The binder is an antibody Fv set against cytidine deaminase. Residues are numbered sequentially along each chain, with HC marking the heavy chain and LC the light; unmarked residues belong to the target. All structures and effects on binding are computed from a model rather than measured.

Target sequence: MDKRELMIVAEKAKEMAYAPYSNFKVGAALLAKDGVVFTGCNVENASYGATCCAERVAIFKAVSDGYKDFEAIAISGGKKFTYPCGICRQVLVEFNPDMRVIIGESNGELKEYKASELLPEFFGPKELK

Starting design: VH: QVQLVQSGAEVKKPGSSVKVSCKASGGTFKLLNISWVRQAPGQGLEWMGGIIRLTGKPNYAQKFQGRVTITADESSAYMELSSLRSEDTAVYYCATMENVPERFGLAYWGQGTLVTVSS VL: DIQMTQSPSTLSASVGDRVTITCRASQNVIHHLAWYQQKPGKAPNLLIYKASILDTGVPSRFSGSGSGTEFTLTISSLQPDDLATYYCQQLRYPYTFGQGTKVEVK

Predicted starting complex, target first:
Amino acid sequence: MDKRELMIVAEKAKEMAYAPYSNFKVGAALLAKDGVVFTGCNVENASYGATCCAERVAIFKAVSDGYKDFEAIAISGGKKFTYPCGICRQVLVEFNPDMRVIIGESNGELKEYKASELLPEFFGPKELK
Amino acid sequence: QVQLVQSGAEVKKPGSSVKVSCKASGGTFKLLNISWVRQAPGQGLEWMGGIIRLTGKPNYAQKFQGRVTITADESSAYMELSSLRSEDTAVYYCATMENVPERFGLAYWGQGTLVTVSS
Amino acid sequence: DIQMTQSPSTLSASVGDRVTITCRASQNVIHHLAWYQQKPGKAPNLLIYKASILDTGVPSRFSGSGSGTEFTLTISSLQPDDLATYYCQQLRYPYTFGQGTKVEVK
């Protein structure tokens, strides 16, 4: 997989972020199994608990468009590697515990994880009867 | 501004194989999903398969599974069809999607490559 | 694979007529449908994607509608330049085309 091409899309996506409270813009690029790419950026709220991360924006757009099978997601943040928060990790594993999660720095370096590596012993669909 | 240029026409015997190339040039940054579509004389369009450049993973229509192989490198895609029959005589197109979010459809097409299968 | 059925196979109409072509999918494809125009001896051109969105440069007399399993391409006032074969294509992998509709002017 060409991680750098996907990261470039995520980097462009952060330009649209609504981050007036933190001034920290995050972009995400979500690759569906059939090669379709969806983007997201963080949308902050004055009530911080209502903030929606870039990863969740991308996934919610994709699911709303009828795509549920995801191969990878690239996440672009600031100077340091920006990891998904706990809520976003739970959302990622809901759809694919083996999803490739690509994290980037502003200097162009990339790290890659499996979604389940970021959230060991995750609560998944199998836990509901 | 993506341009797709295909290799030239070929004449093949039944039972042989053909490999058609498709070179991409021009255009802006894109996440390419390259498809191969054929059209027999006087017939409709038939999707054969495609390749996702980001992953290198091909996908094939059920009808062609086992006979078609689709690969790609940095600037080109290739389609190889084996065990040729006379009914494989067709124009073979490569086509690609403009991989901007929320735009789907084969927007860029090659000029087509005529493959004739005759004894 | 999802089967796509177009109707009619051939359509004759006069310049200025409203032309309607339908496409039925064997399974729900939501709005993942494209329409193409193909003139003799040429590669197809994308007209409409996501069932209803016109591609850049497509004349406004073309429109698309539908979702799920039934889709319609409409030409509000047929022009001589619209003599072509029209195809629908569903875009839920693996992709499949309809068999085509040839539009002829009387």
């Amino acid at each position: 997989m060409d991680k750098r091409e996907l990261m470039i899309v995520a980097e462009k996506a952060k330009e649209m972020a609504y981050a007036p409270y933190s001034n920290f813009k995050v972009g995400a690029a979500l690759l569906a199994k059939d090669g379709v790419v969806f983007t997201g950026c963080n949308v902050e709220n004055a009530s911080y608990g209502a903030t929606c991360c870039a990863e969740r924006v991308a996934i919610f757009k994709a699911v709303s468009d009828g795509y549920k099978d995801f191969e990878a997601i690239a996440i672009s943040g600031g100077k340091k590697f920006t990891y998904p928060c706990g809520i976003c990790r739970q959302v990622l594993v809901e759809f694919n515990p083996d999803m490739r999660v690509i994290i980037g720095e502003s200097n162009g370096e990339l790290k890659e994880y499996k979604a389940s590596e970021l959230l060991p012993e995750f609560f998944g669909p199998k836990e509901l009867k | 501004q993506v341009q797709l240029v295909q290799s030239g026409a070929e004449v093949k015997k039944p039972g042989s194989s053909v490999k058609v190339s498709c070179k991409a040039s021009g255009g802006t940054f894109k996440l390419l999903n390259i498809s191969w579509v054929r059209q027999a004389p006087g017939q409709g369009l038939e999707w054969m398969g495609g390749i996702i450049r980001l992953t290198g993973k091909p996908n094939y229509a059920q009808k062609f599974q086992g006979r078609v192989t689709i690969t790609a490198d940095e600037s080109s895609a290739y389609m190889e069809l084996s065990s040729l029959r006379s009914e494989d005589t067709a124009v073979y197109y490569c086509a690609t999607m403009e991989n901007v979010p929320e735009r789907f459809g084969l927007a860029y097409w090659g000029q087509g490559t005529l493959v004739t299968v005759s004894s | 694979d999802i089967q796509m059925t177009q109707s009619p196979s051939t359509l004759s109409a006069s310049v200025g007529d409203r032309v309607t072509i339908t496409c039925r999918a064997s399974q729900n494809v939501i709005h993942h449908l494209a329409w193409y125009q193909q003139k003799p001896g040429k590669a197809p051109n994308l007209l409409i994607y996501k069932a209803s969105i016109l591609d850049t440069g497509v004349p406004s007399r073309f429109s698309g509608s539908g979702s799920g399993t039934e889709f319609t391409l409409t030409i509000s006032s047929l022009q001589p330049d619209d003599l072509a074969t029209y195809y629908c294509q569903q875009l839920r992998y693996p992709y499949t085309f309809g068999q085509g509709t040839k539009v002829e002017v009387k």

The HC loops lie across the target's N-terminal helix and the loop and strand running from Asp34 onward. HC Phe29 and HC Leu31 rest on Val9, HC Ile52 on Asp34 and Gly35, and HC Phe104 on Val36 and Phe38. The light chain adds a polar patch, where LC His31, LC His32 and LC Lys50 gather around Asp65 and LC Arg92 hydrogen-bonds to the Gly66 backbone.

What happens with HC L54V, T55R and K57V, all in CDR-H2?

The modelled interface deteriorates sharply, and the antibody can no longer be placed reliably. In the parent sequence, HC Leu54 lies against Asp2 and Leu31 and makes a backbone hydrogen bond with Asp2, HC Thr55 only grazes the target, and HC Lys57 forms a salt bridge with Glu71. Valine has less reach than leucine and cannot supply lysine's charge, but the replacements cannot be judged separately. The parent sequence stays.

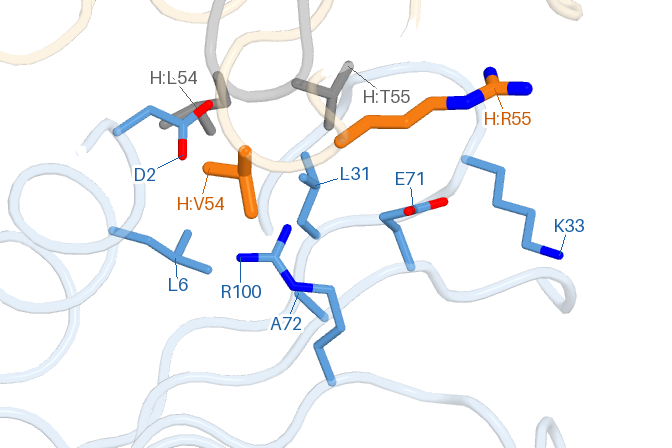
HC L54V and T55R near target Asp2, Leu31 and Glu71, with old side chains in gray, new ones in orange and target residues in blue. Here and below, any dashes link polar atoms that lie close in one sampled model; the text counts only contacts that most of the models share.

How does HC F104L fare in CDR-H3?

It improves the modelled interface and becomes the parent sequence. Phenylalanine touched Val36 and Phe38, whereas leucine keeps only Val36. Meanwhile HC Pro101 settles against Val36, and HC Asn33 gains a hydrogen bond to the Gly35 backbone. The smaller hydrophobic side chain may let its neighbours sit closer to the strand.

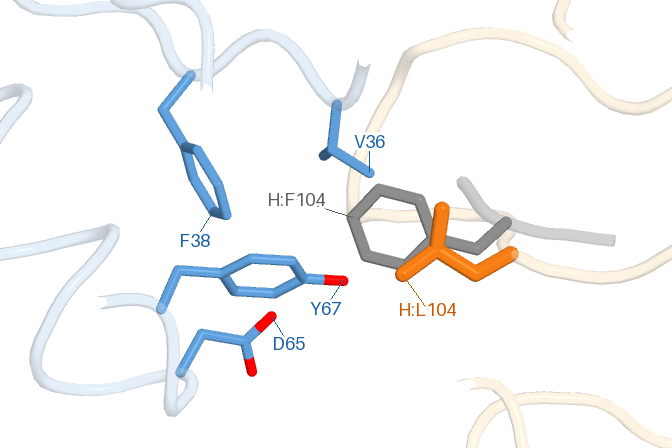
HC F104L beside target Val36 and Phe38.

What about HC N33P, I34F and R53I?

A large deterioration of the modelled interface follows, with no dependable placement, so none is kept. HC Asn33 had been hydrogen-bonding to the Gly35 backbone, which proline cannot do. HC Ile34 and HC Arg53 had no lasting target contact, so any effect from them may come through loop shape.

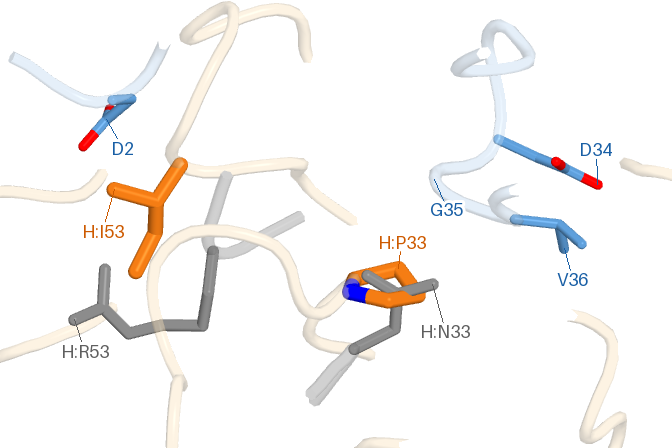
HC N33P and R53I with target Asp2, Asp34, Gly35 and Val36.

What comes of pairing HC K30R with I52Q?

The modelled interface deteriorates, and the pair is dropped. HC Lys30 in CDR-H1 formed a salt bridge with Asp2; arginine turns to Glu5 instead. In CDR-H2, glutamine keeps isoleucine's contact with Gly35 but loses Asp34. HC Asn33 also loses its bond to Gly35, and new contacts from HC Leu54 and HC Asn99 apparently do not compensate.

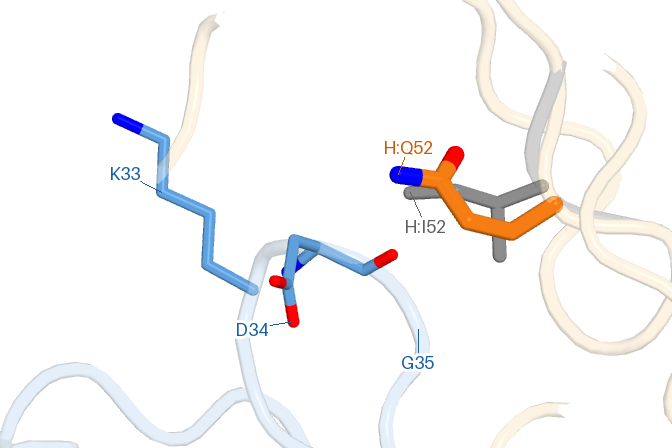
HC I52Q next to target Lys33, Asp34 and Gly35.

How do HC N33I and V100T affect things?

Together they improve the modelled interface, and both are carried forward. Isoleucine in CDR-H1 gives up asparagine's hydrogen bond but covers Val36 as well as Gly35, and HC Leu54 gains contact with Leu31. HC Thr100 only brushes Val36 and Val37, as valine did. Nonpolar coverage of the strand is a plausible reason, though neither replacement is tested alone.

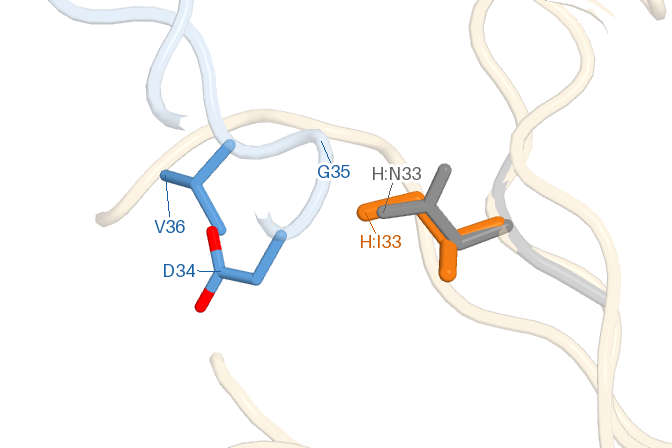
HC N33I with target Asp34, Gly35 and Val36.

What if HC N99W is combined with LC R92H?

Here the modelled interface deteriorates, leaving the parent sequence in place. Tryptophan in CDR-H3 preserves asparagine's contact and backbone hydrogen bond with Val37, and also reaches Val9. In CDR-L3, however, the shorter histidine loses arginine's bond to the Gly66 backbone. That loss may outweigh the added contact, or the large ring may itself fit poorly.

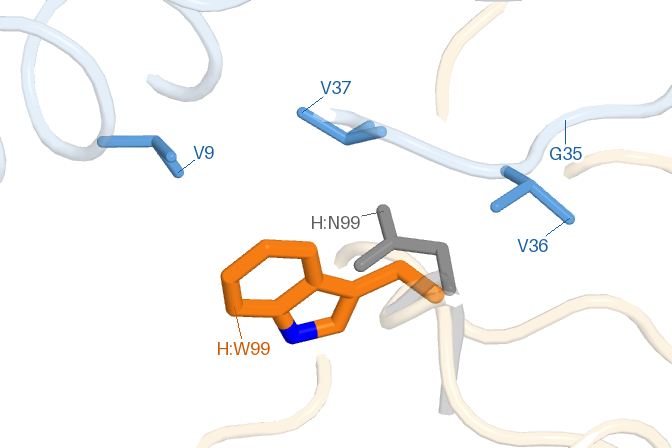
HC N99W near target Val9, Val36 and Val37.

Where do HC I33S, HC L104F and LC Y93E lead?

They lead to a steep deterioration of the modelled interface and are discarded. Serine loses isoleucine's hold on Gly35 and Val36. The restored phenylalanine touches Val36 as leucine did, but HC Pro101 comes away from that residue and HC Asn99 no longer nestles against Val37. In CDR-L3, glutamate loses tyrosine's contact with Asp34, perhaps because like charges repel.

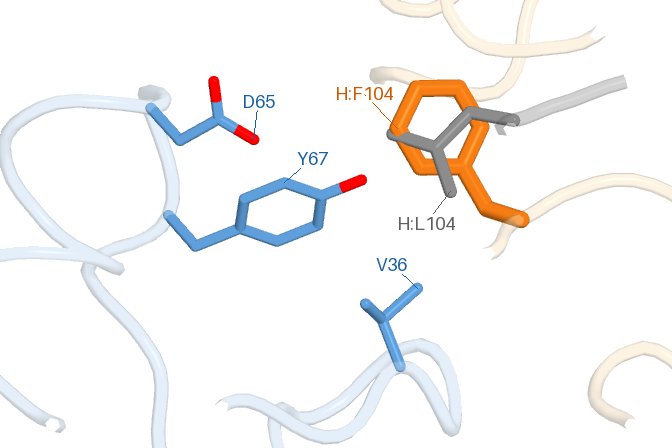
HC L104F with target Val36, Asp65 and Tyr67.

What is the effect of HC I33W, HC I52N and LC Y93R?

The modelled interface deteriorates greatly, so the parent sequence stands. Tryptophan still covers Gly35 and Val36, and HC Asn52 hydrogen-bonds to the Gly35 backbone, but neither it nor LC Arg93 keeps the earlier contact with Asp34. The salt bridge from HC Lys30 to Asp2 breaks, and HC Glu74 comes close to the like-charged Glu5. The bulky ring may be shifting the fit, though its share is unknown.

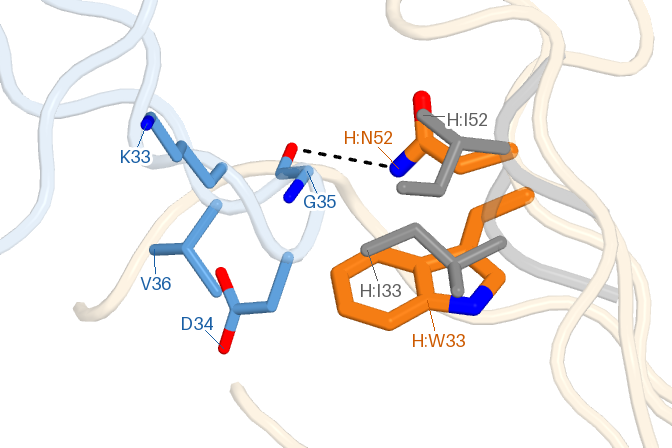
HC I33W and I52N facing target Asp34, Gly35 and Val36.

What does HC L31E do in CDR-H1?

This replacement alone makes the modelled interface deteriorate severely, and it is not kept. In the parent sequence, leucine only skims Glu5 and Val9; glutamate makes no lasting contact. The HC Lys30 salt bridge to Asp2 and the LC Arg92 bond to Gly66 both disappear. An acid probably suits neither the negative Glu5 nor the nonpolar Val9, so even a lightly touching position can matter.

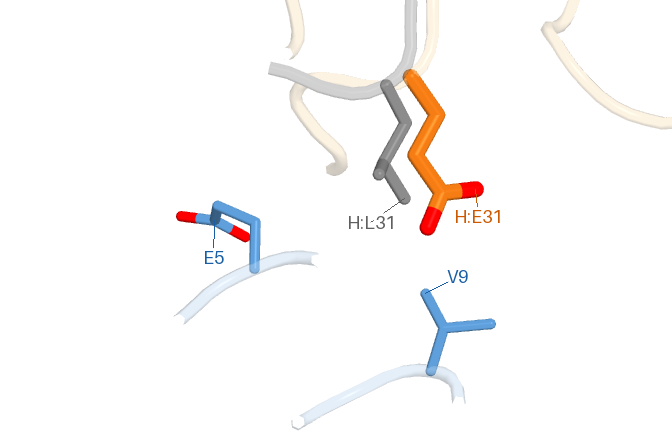
HC L31E beside target Glu5 and Val9.

And HC I52M?

The modelled interface again deteriorates by a wide margin, and isoleucine stays. Methionine touches the same Asp34 and Gly35, so its own contacts do not explain the result. Nearby, HC Ile33 loses Val36, and HC Asn99 trades its close fit against Val37 for a bond to the Gly35 backbone. The stiffer, branched isoleucine may hold these neighbours in position better.

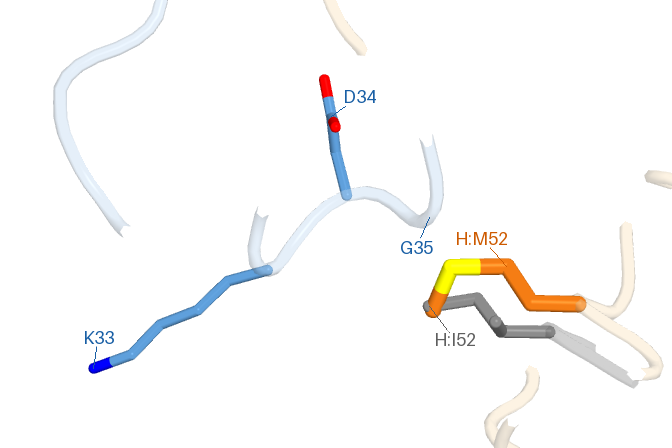
HC I52M against target Asp34 and Gly35.

How does a variant with HC I33A and T100V compare?

Its modelled interface deteriorates markedly, and it is set aside. Alanine loses isoleucine's contacts with Gly35 and Val36, while valine grazes the strand just as threonine did. HC Ile52 also slips off Asp34, and HC Asn99 shifts toward Gly35. As with serine, a small side chain at HC position 33 probably leaves a gap.

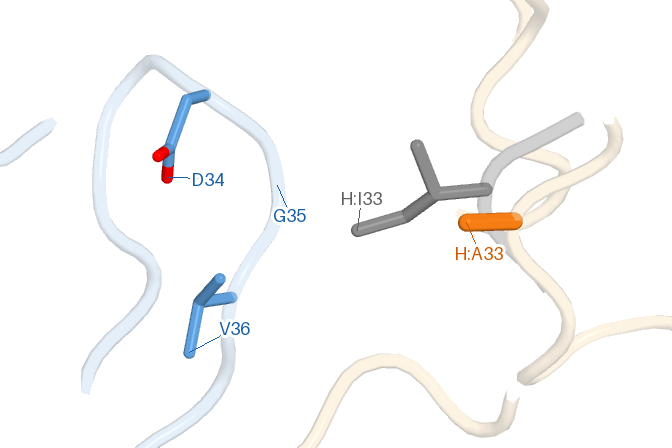
HC I33A with target Gly35 and Val36.

What follows from HC T28N, T55S and N99T?

The modelled interface improves, making this variant the parent sequence. In CDR-H1, asparagine hydrogen-bonds to Glu5, which threonine scarcely reached. HC Ser55 remains a marginal contact, and HC Thr99 keeps asparagine's contact and backbone bond with Val37. HC Leu31 now rests on Glu5 and Val9, and HC Leu54 on Glu5, suggesting that the gain comes from a closer fit to the helix.

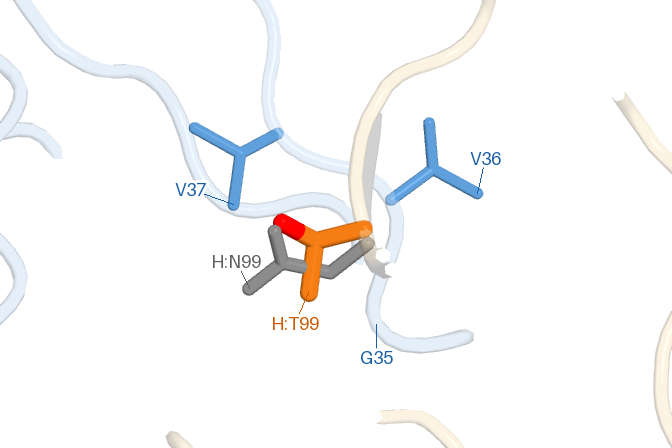
HC N99T alongside target Gly35, Val36 and Val37.

What happens in CDR-L1 with LC I30H and H32L?

The modelled interface deteriorates drastically, with no trustworthy arrangement of the complex, and both are rejected. LC Ile30 had rested on Gly66, while LC His32 lay against Gly66 and Tyr67 and hydrogen-bonded to the Asp65 backbone. Leucine's side chain cannot make such a bond, and histidine puts a polar ring in place of isoleucine's nonpolar branch. Either could be responsible.

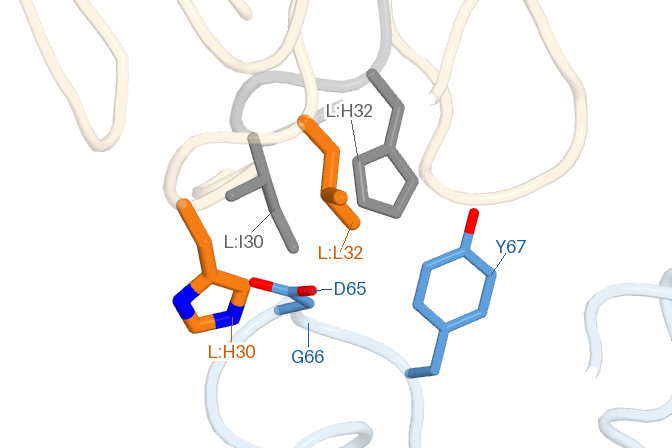
LC H32L and I30H near target Asp65, Gly66 and Tyr67.

What do HC R53L, HC T99S and LC Y93L bring?

They improve the modelled interface and are all retained. Serine gives up threonine's snug contact with Val37 but keeps the backbone bond and adds a hydrogen bond to the Gly35 backbone. LC Leu93 rests on Asp34 as tyrosine did, HC position 53 still makes no lasting contact, and HC Ile33 loses Val36. The new bond may help, but similar bonds appeared in poorer variants, so the contacts do not settle the cause.

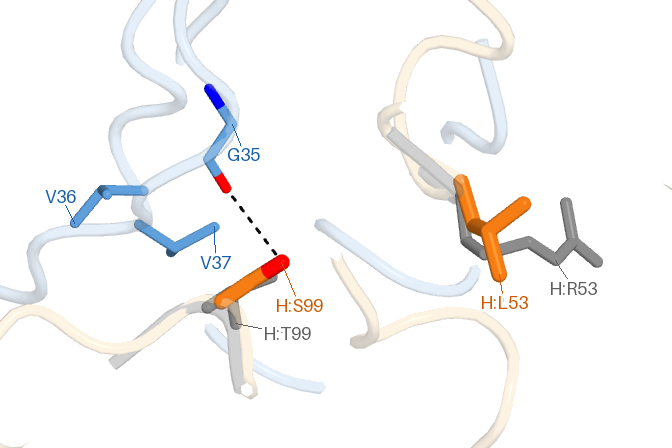
HC T99S and R53L with target Gly35, Val36 and Val37.

That variant is the best overall, with a confidently modelled interface greatly improved over the start. It carries HC T28N, N33I, R53L, T55S, N99S, V100T and F104L, plus LC Y93L.

Final design: VH: QVQLVQSGAEVKKPGSSVKVSCKASGGNFKLLIISWVRQAPGQGLEWMGGIILLSGKPNYAQKFQGRVTITADESSAYMELSSLRSEDTAVYYCATMESTPERLGLAYWGQGTLVTVSS VL: DIQMTQSPSTLSASVGDRVTITCRASQNVIHHLAWYQQKPGKAPNLLIYKASILDTGVPSRFSGSGSGTEFTLTISSLQPDDLATYYCQQLRLPYTFGQGTKVEVK

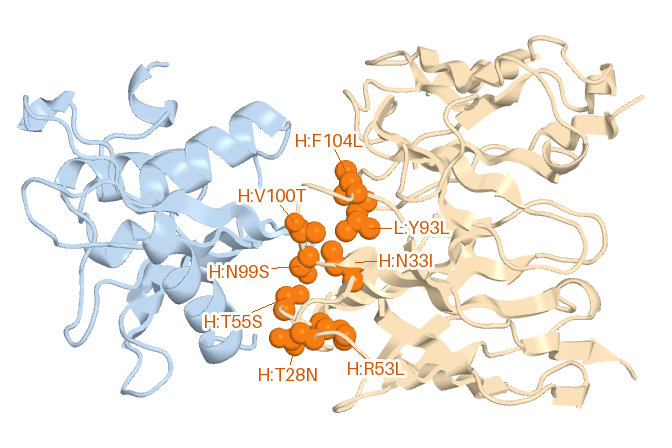
The whole final complex, with the target in pale blue, the binder in pale orange and side chains that differ from the start as orange spheres.

What, then, does this target want from a binder?

Along Asp34 to Phe38, the predictions favor medium-sized nonpolar side chains: isoleucine at HC 33 and 52, and leucine at LC 93. Leucine is preferred to phenylalanine at HC 104, beside HC Pro101 on Val36, and a small polar residue at HC 99 suits the backbone pairing with Val37. At the N-terminus, they favor leucines at HC 31 and 54, a hydrogen-bond donor at HC 28 for Glu5, and HC Lys30 for Asp2, with HC Lys57 pairing with Glu71 nearby. Around Asp65 and Gly66, they favor keeping LC Ile30, LC His31, LC His32, LC Lys50 and LC Arg92.

The clearest things to avoid, each tested alone, are glutamate at HC 31 and methionine at HC 52. Combined replacements give weaker evidence against tiny or very bulky side chains or proline at HC 33, polar ones at HC 52, and charged ones at LC 93.